Student: The target is an HCP-like protein from Gigaspora margarita: MSSDKELCILGWKYQFGIDVEKDLEKAFDFYKQAADLGDAEGMFQIAEFYHLGIHVKKDRNKAFECFQKSASTGFEMGIS

The starting nanobody, numbered sequentially, is: QVQLVESGGGLVQAEGSLRLSCLVSGDISSPYVMGWYRQAPGKQREFVARIISTDDIEYADSVRGRFTISKDNSKKTLYLQMGSLQPEDTAVYYCRLWTPESYWGQGTQVTVSS

In silico complex, binder last:
Amino acid sequence: MSSDKELCILGWKYQFGIDVEKDLEKAFDFYKQAADLGDAEGMFQIAEFYHLGIHVKKDRNKAFECFQKSASTGFEMGIS
Amino acid sequence: QVQLVESGGGLVQAEGSLRLSCLVSGDISSPYVMGWYRQAPGKQREFVARIISTDDIEYADSVRGRFTISKDNSKKTLYLQMGSLQPEDTAVYYCRLWTPESYWGQGTQVTVSS
């Protein structure tokens, strides 16, 4: 059974071509599946895709919503 | 036990330059991606630059041509050379190491005055 963590790992592999050919569409789909399961890192990466226009058309409002959802779900950025 | 420590931030005049360093300590399993993010007050943390491999480097459009990311594996150090700095570049800059777990540094403040 894939977990949200395993989906984020797959997103990472396809985003950066780690052990697979780079495929931004697959990366987006895996991150989205993780985000749909409540994974804050998946939400953060989806937000970046919309913010920067990676694979999808830039959408600052959608990016902002996804960043906020990621933060409220407890995505910690390792400050301390 | 991976730790990231940023340094090199400070106050600089517009059009100035700064070089940020990120020292990595601890054991890191390959593969990994390293990069820089930044966060201005009241804004979301945003991507600046990352190195996926020796020949695979990505920059945000807002810094392309002005910033250069590099690393020195022997020193376990990631660098960000920042040129042509503008007030909009003012932020706390964070180092990220992603394998695929994310590790972040404490950040270093960069302030660009006009």

Tutor: All structures and effects here are model predictions, unverified by measurement.

Student: How would you characterise the effect of V33Y, R96M and T99S?

Tutor: Predicted binding suffers badly. In the starting template, the binder's Val33 in CDR1 packs against target Phe16, while Arg96 in CDR3 forms a salt bridge to target Glu41 and a hydrogen bond to Gln45. Binder Thr99 only grazes target Trp12. The new design has no reliable pose, but losing arginine's charge or crowding Phe16 could be responsible.

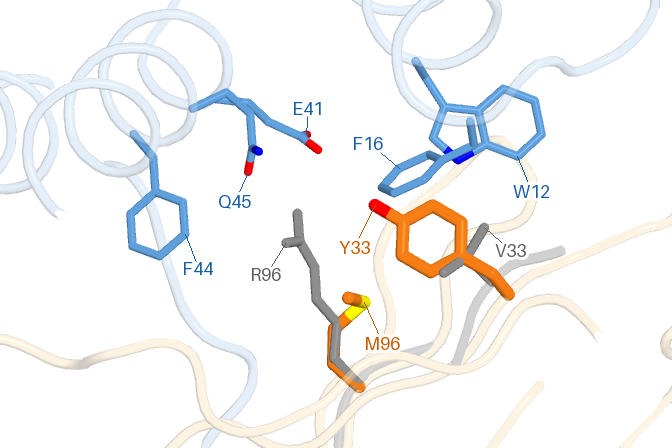
V33Y and R96M overlaid on the template's pose near target Phe16 and Glu41, with old side chains gray, new ones orange and target residues blue. In every panel, a dashed line is a polar contact in that particular model; the text counts only contacts that most of the models share.

Student: Do R50K and W98Y make it bind better?

Tutor: No, it is predicted to bind much worse. The binder's Arg50 in CDR2 lies against target Phe16 and pairs with Glu48. Its Trp98 in CDR3 contacts target Trp12, Phe16, Tyr31, Gln45 and Glu41. Both replacements look conservative, yet the model cannot place the design with confidence. Lysine keeps the charge but may miss arginine's reach and flat tip.

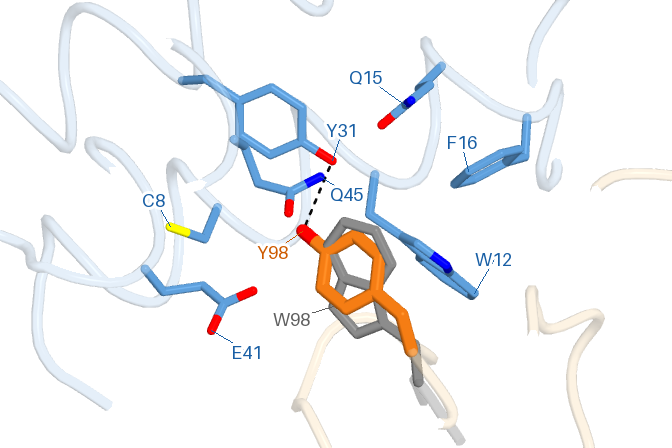
W98Y among target Trp12, Phe16, Tyr31 and Gln45.

Student: With T54N, T99G and S102N, would it hold on more firmly?

Tutor: Yes, more firmly in the prediction, and this becomes the template. Binder position 54 in CDR2 still makes no lasting contact. In CDR3, Gly99 brushes target Trp12 as threonine does, and Asn102 keeps serine's hydrogen bond to target Glu41. Some contacts even disappear, including binder Trp98's hydrogen bond to Glu41, so contacts don't explain the gain. Glycine may let the loop bend more comfortably.

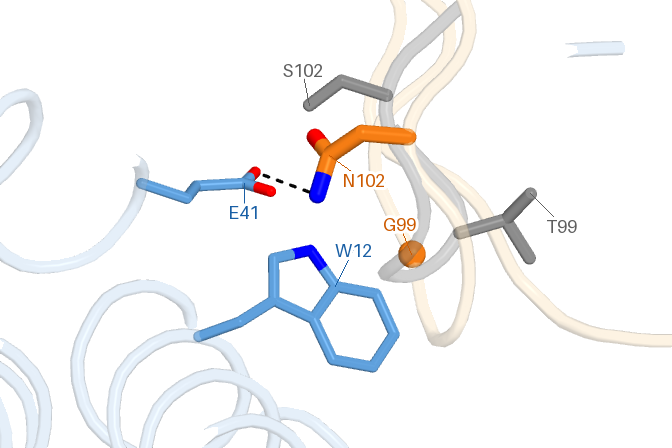
S102N and T99G beside target Glu41 and Trp12.

Student: How do P31K and W98M change affinity?

Tutor: They probably raise it, and both carry forward. The binder's Lys31 in CDR1 only skims target Trp12, like the proline. Met98 retains the backbone hydrogen bond to Trp12 and the packing on target Phe16, but gives up packing on Trp12 and Gln45. Binder Tyr37 gains packing on target Glu48. Flexible methionine may fit this aromatic patch more easily, though neither replacement can be credited alone.

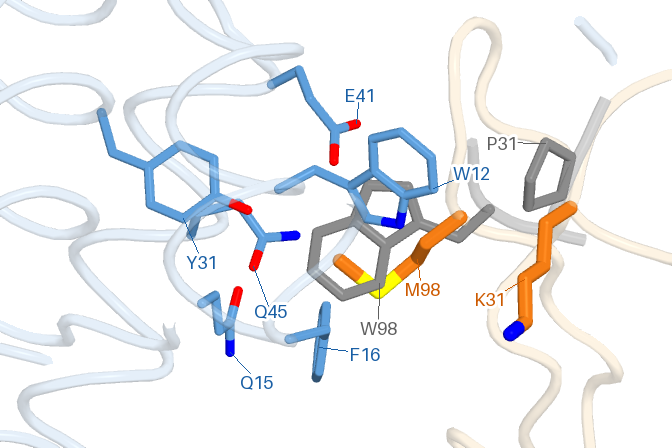
W98M and P31K with target Trp12, Phe16 and Tyr31.

Student: What's the likely effect of G99A and N102G?

Tutor: Likely a large loss in binding. Binder Gly102 loses asparagine's packing against target Glu41. Ala99 still hardly touches target Trp12, but neighbouring Met98 loses its backbone hydrogen bond to that residue, suggesting that CDR3 shifts.

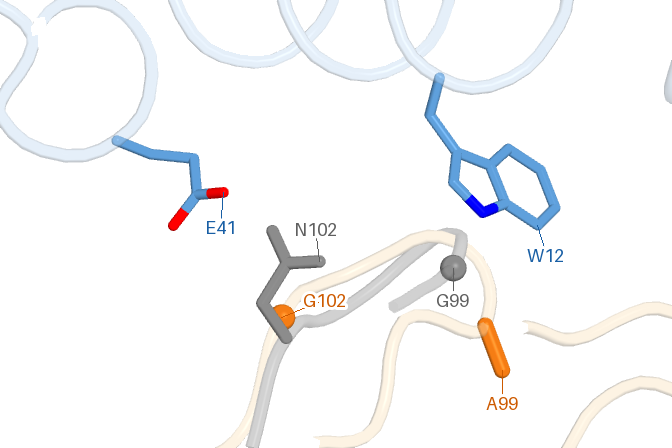
N102G and G99A near target Glu41 and Trp12.

Student: What do I52V and D55G do to binding?

Tutor: Predicted binding improves, making this the template. Both sit in the binder's CDR2. The smaller Val52 still packs on target Phe16, and position 55 has no stable contact either way. Binder Lys31 now settles against target Trp12. Trimming these side chains may ease the fit, but the contacts give little explanation.

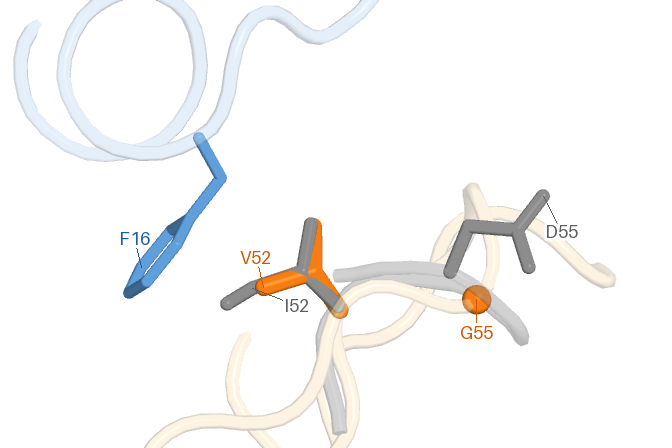
I52V and D55G, with target Phe16.

Student: Does it bind better with E58L and N102T?

Tutor: No, predicted binding falls sharply. The binder's Glu58 in CDR2 lightly touches target Phe16 and Lys22, while leucine makes no steady contact. Thr102 keeps the packing on target Glu41 and adds a hydrogen bond. However, binder Arg50 loses its salt bridge to target Glu48, which pairs with Arg96 instead. That rearrangement may cost more than the new bond supplies.

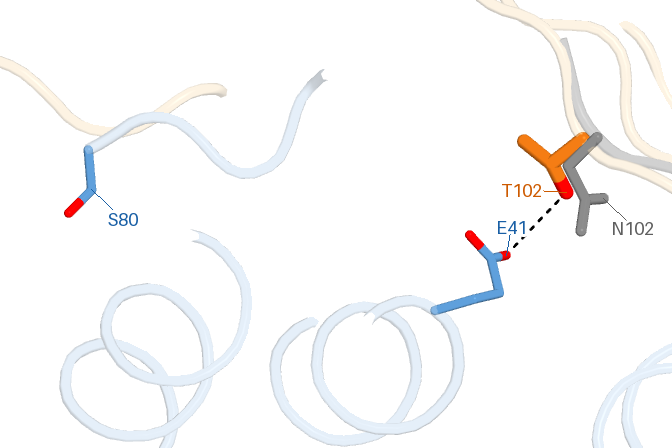
N102T beside target Glu41 and Ser80.

Student: Would R50A and R96E give a firmer hold?

Tutor: No, a far weaker one is expected, with no dependable pose. These replacements remove the binder's salt bridges to target Glu48 and Glu41. Position 96 also turns negative, which would plausibly repel Glu41.

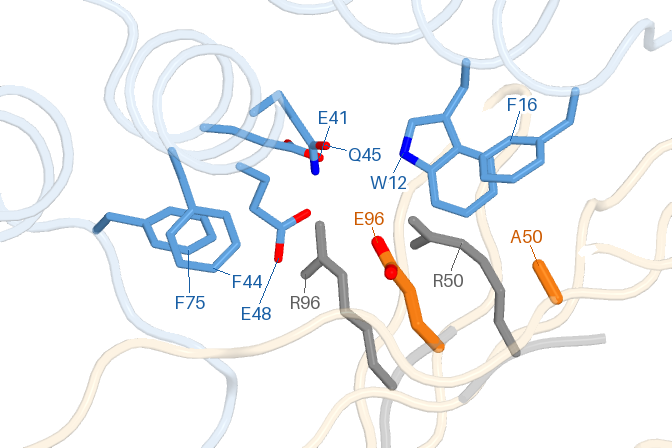
R96E and R50A with target Phe16, Glu41 and Glu48.

Student: How does affinity respond to R50P, G99N and N102D?

Tutor: It probably drops steeply, and the model finds no convincing pose. Proline cannot supply binder Arg50's salt bridge and may distort the backbone. Asn99 restricts a flexible point in CDR3, and Asp102 brings negative charge toward target Glu41. Any of these could contribute.

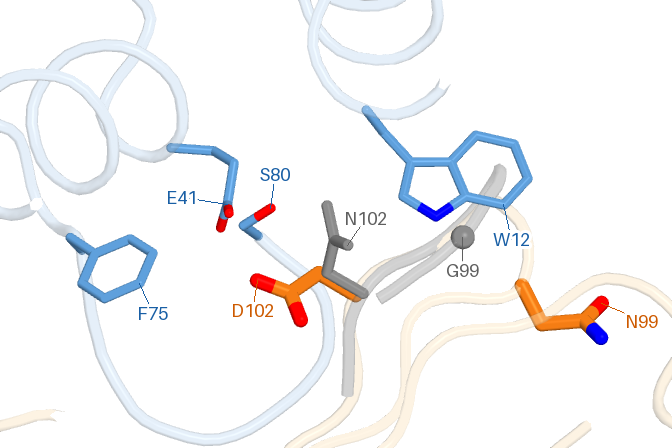
N102D and G99N overlaid on the template's pose near target Glu41 and Trp12.

Student: What should I expect from V52L and N102R?

Tutor: Likely a loss in binding. Binder Leu52 packs on target Phe16, as valine does. Arg102 keeps the packing on target Glu41, adds a salt bridge to it, and reaches target Cys8 with packing and a hydrogen bond to its backbone. These attractive contacts don't account for the decline.

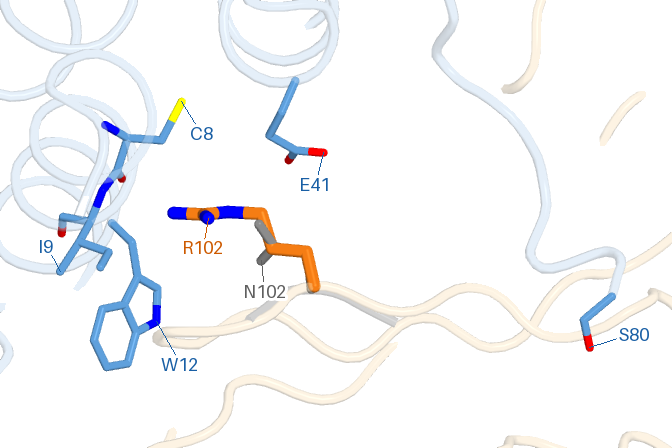
N102R near target Cys8 and Glu41.

Student: How would you describe the effect of R96A and M98Q?

Tutor: Binding suffers greatly in the model. Binder Ala96 cannot pair with target Glu41. Gln98 packs on target Trp12 but loses methionine's backbone hydrogen bond there and its contact with Phe16. The design thus drops a charge pair and puts a polar group in an aromatic patch, and both probably matter.

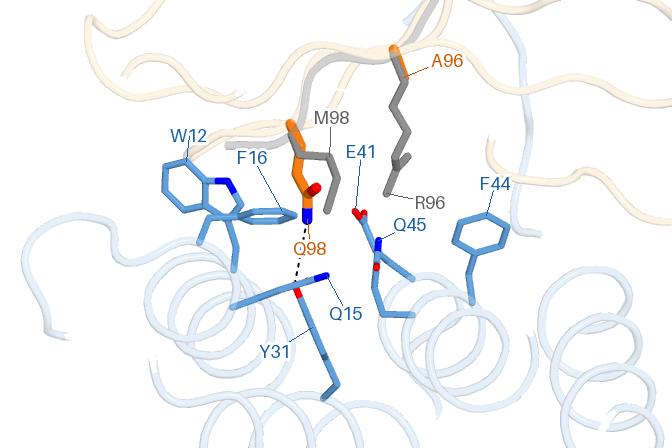
M98Q and R96A with target Trp12, Phe16 and Glu41.

Student: Do K31A, V33Y and G99W help it bind?

Tutor: No, it is predicted to bind far worse, without a trustworthy pose. In the template, binder Lys31 rests on target Trp12 and Ile18 and forms a salt bridge with Asp19. Alanine lacks that length and charge, while Tyr33 and Trp99 may crowd target Phe16 and Trp12.

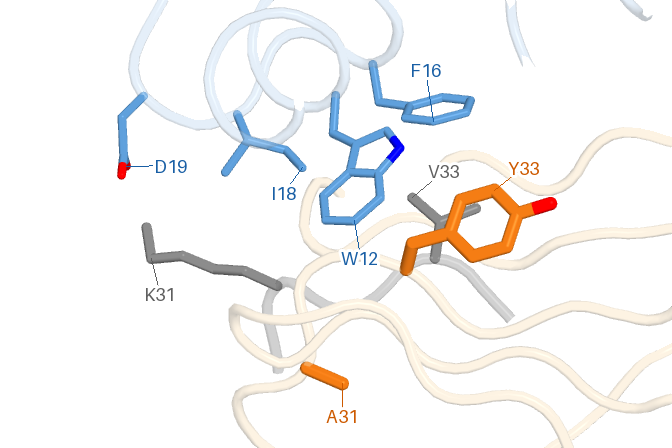
K31A and V33Y near target Trp12, Phe16, Ile18 and Asp19.

Student: Would it grip more firmly with M98V and G99F?

Tutor: No, much less firmly, the model predicts. Binder Val98 packs on target Trp12 but loses the backbone hydrogen bond and the Phe16 contact. Phe99 reaches target Trp12, Lys13 and Ile18, while binder Lys31 and Pro100 lose their packing on Trp12. The new ring seems to displace useful contacts.

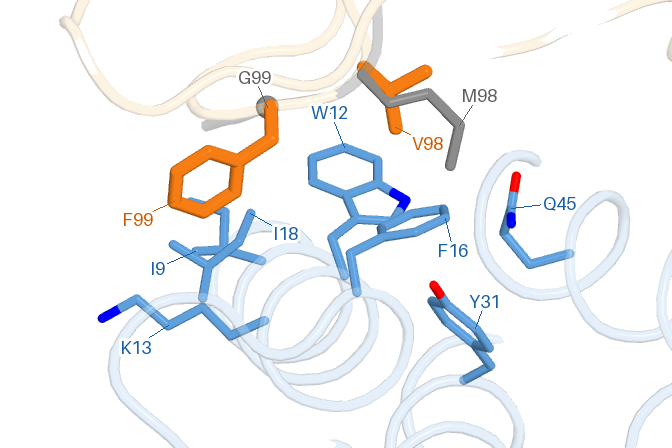
M98V and G99F among target Trp12, Lys13, Phe16 and Ile18.

Student: How do V52I, M98I and E101S affect affinity?

Tutor: They probably lower it. Binder Ile52 still meets target Phe16. Ile98 preserves methionine's contacts and adds packing on target Trp12. In CDR3, Ser101 just grazes target Lys5, whereas the glutamate has no steady partner. The contacts leave this loss unexplained.

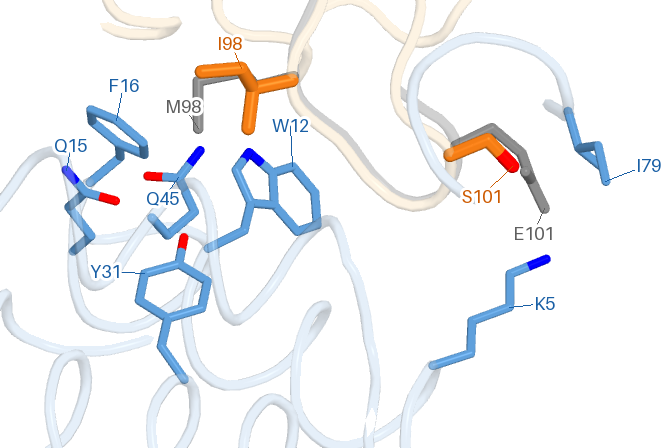
M98I and E101S with target Trp12, Phe16 and Lys5.

Student: What's likely with Y32K, R50V and N102F?

Tutor: Likely a large loss in binding. The binder's Lys32 in CDR1 packs on target Trp12 and Ile18, far closer contact than tyrosine makes, but Lys31 loses both along with its bridge to Asp19. Binder Phe102 packs on target Cys8 and Glu41. Val50 still touches target Phe16 but cannot pair with Glu48. The added packing apparently fails to make up for the lost salt bridges.

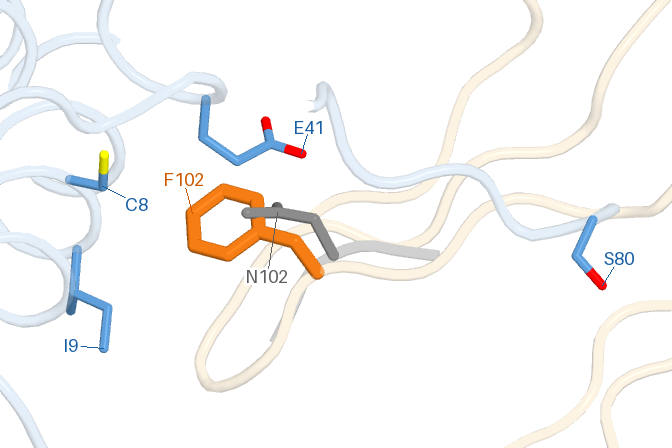
N102F beside target Cys8 and Glu41.

Student: What effect do G99F and P100F have?

Tutor: Predicted binding suffers heavily. The binder's Pro100 in CDR3 packs on target Trp12, whereas Phe100 merely brushes Met1, Ile9 and Trp12. Phe99 adds little contact, and binder Met98 again loses its backbone hydrogen bond. The glycine and proline may shape the loop to fit Trp12.

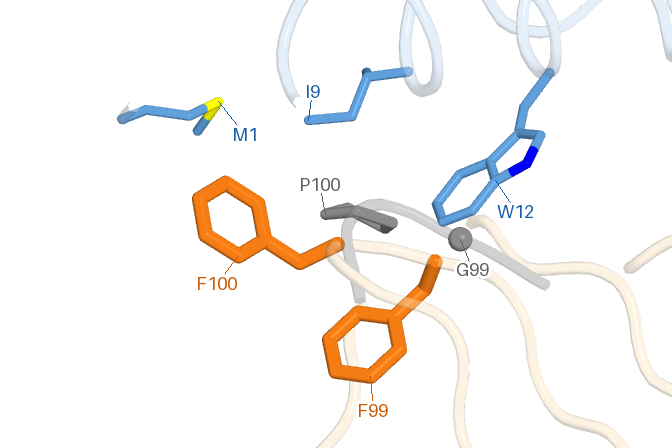
P100F and G99F near target Met1, Ile9 and Trp12.

Student: Which design is best overall?

Tutor: The template carrying P31K, I52V, T54N, D55G, W98M, T99G and S102N. It has a confidently modelled interface and is predicted to bind far better than the start.

Its sequence is: QVQLVESGGGLVQAEGSLRLSCLVSGDISSKYVMGWYRQAPGKQREFVARIVSNGDIEYADSVRGRFTISKDNSKKTLYLQMGSLQPEDTAVYYCRLMGPENYWGQGTQVTVSS

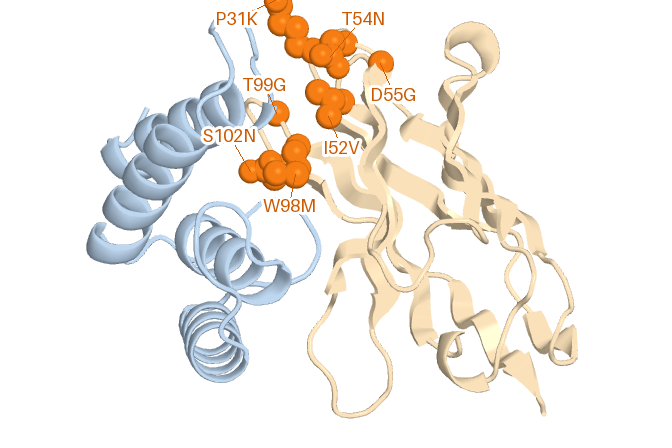
The final complex, target pale blue and binder pale orange, with side chains that differ from the start as orange spheres.

Student: So what does this target want from a binder?

Tutor: The predictions favor arginines at binder positions 50 and 96, facing target Glu48 and Glu41, and Lys31 facing Asp19. Around target Trp12 and Phe16, they favor modest nonpolar side chains: Val33, Val52, flexible Met98 with its backbone hydrogen bond, and Pro100. Glycine is preferred at binder position 99, and asparagine at 102 against target Glu41.

The binder's framework carries the rest, and no design varies it: Tyr37 meets target Phe44 and Glu48, Phe47 meets Leu52, and Trp104 meets Phe44, Phe75 and Met77.

The predictions argue against replacing either arginine, placing acids near target Glu41, or putting large rings at binder positions 33, 99 and 100. Since every design combines replacements, these preferences are inferred, and extra contacts alone do not guarantee better predicted binding.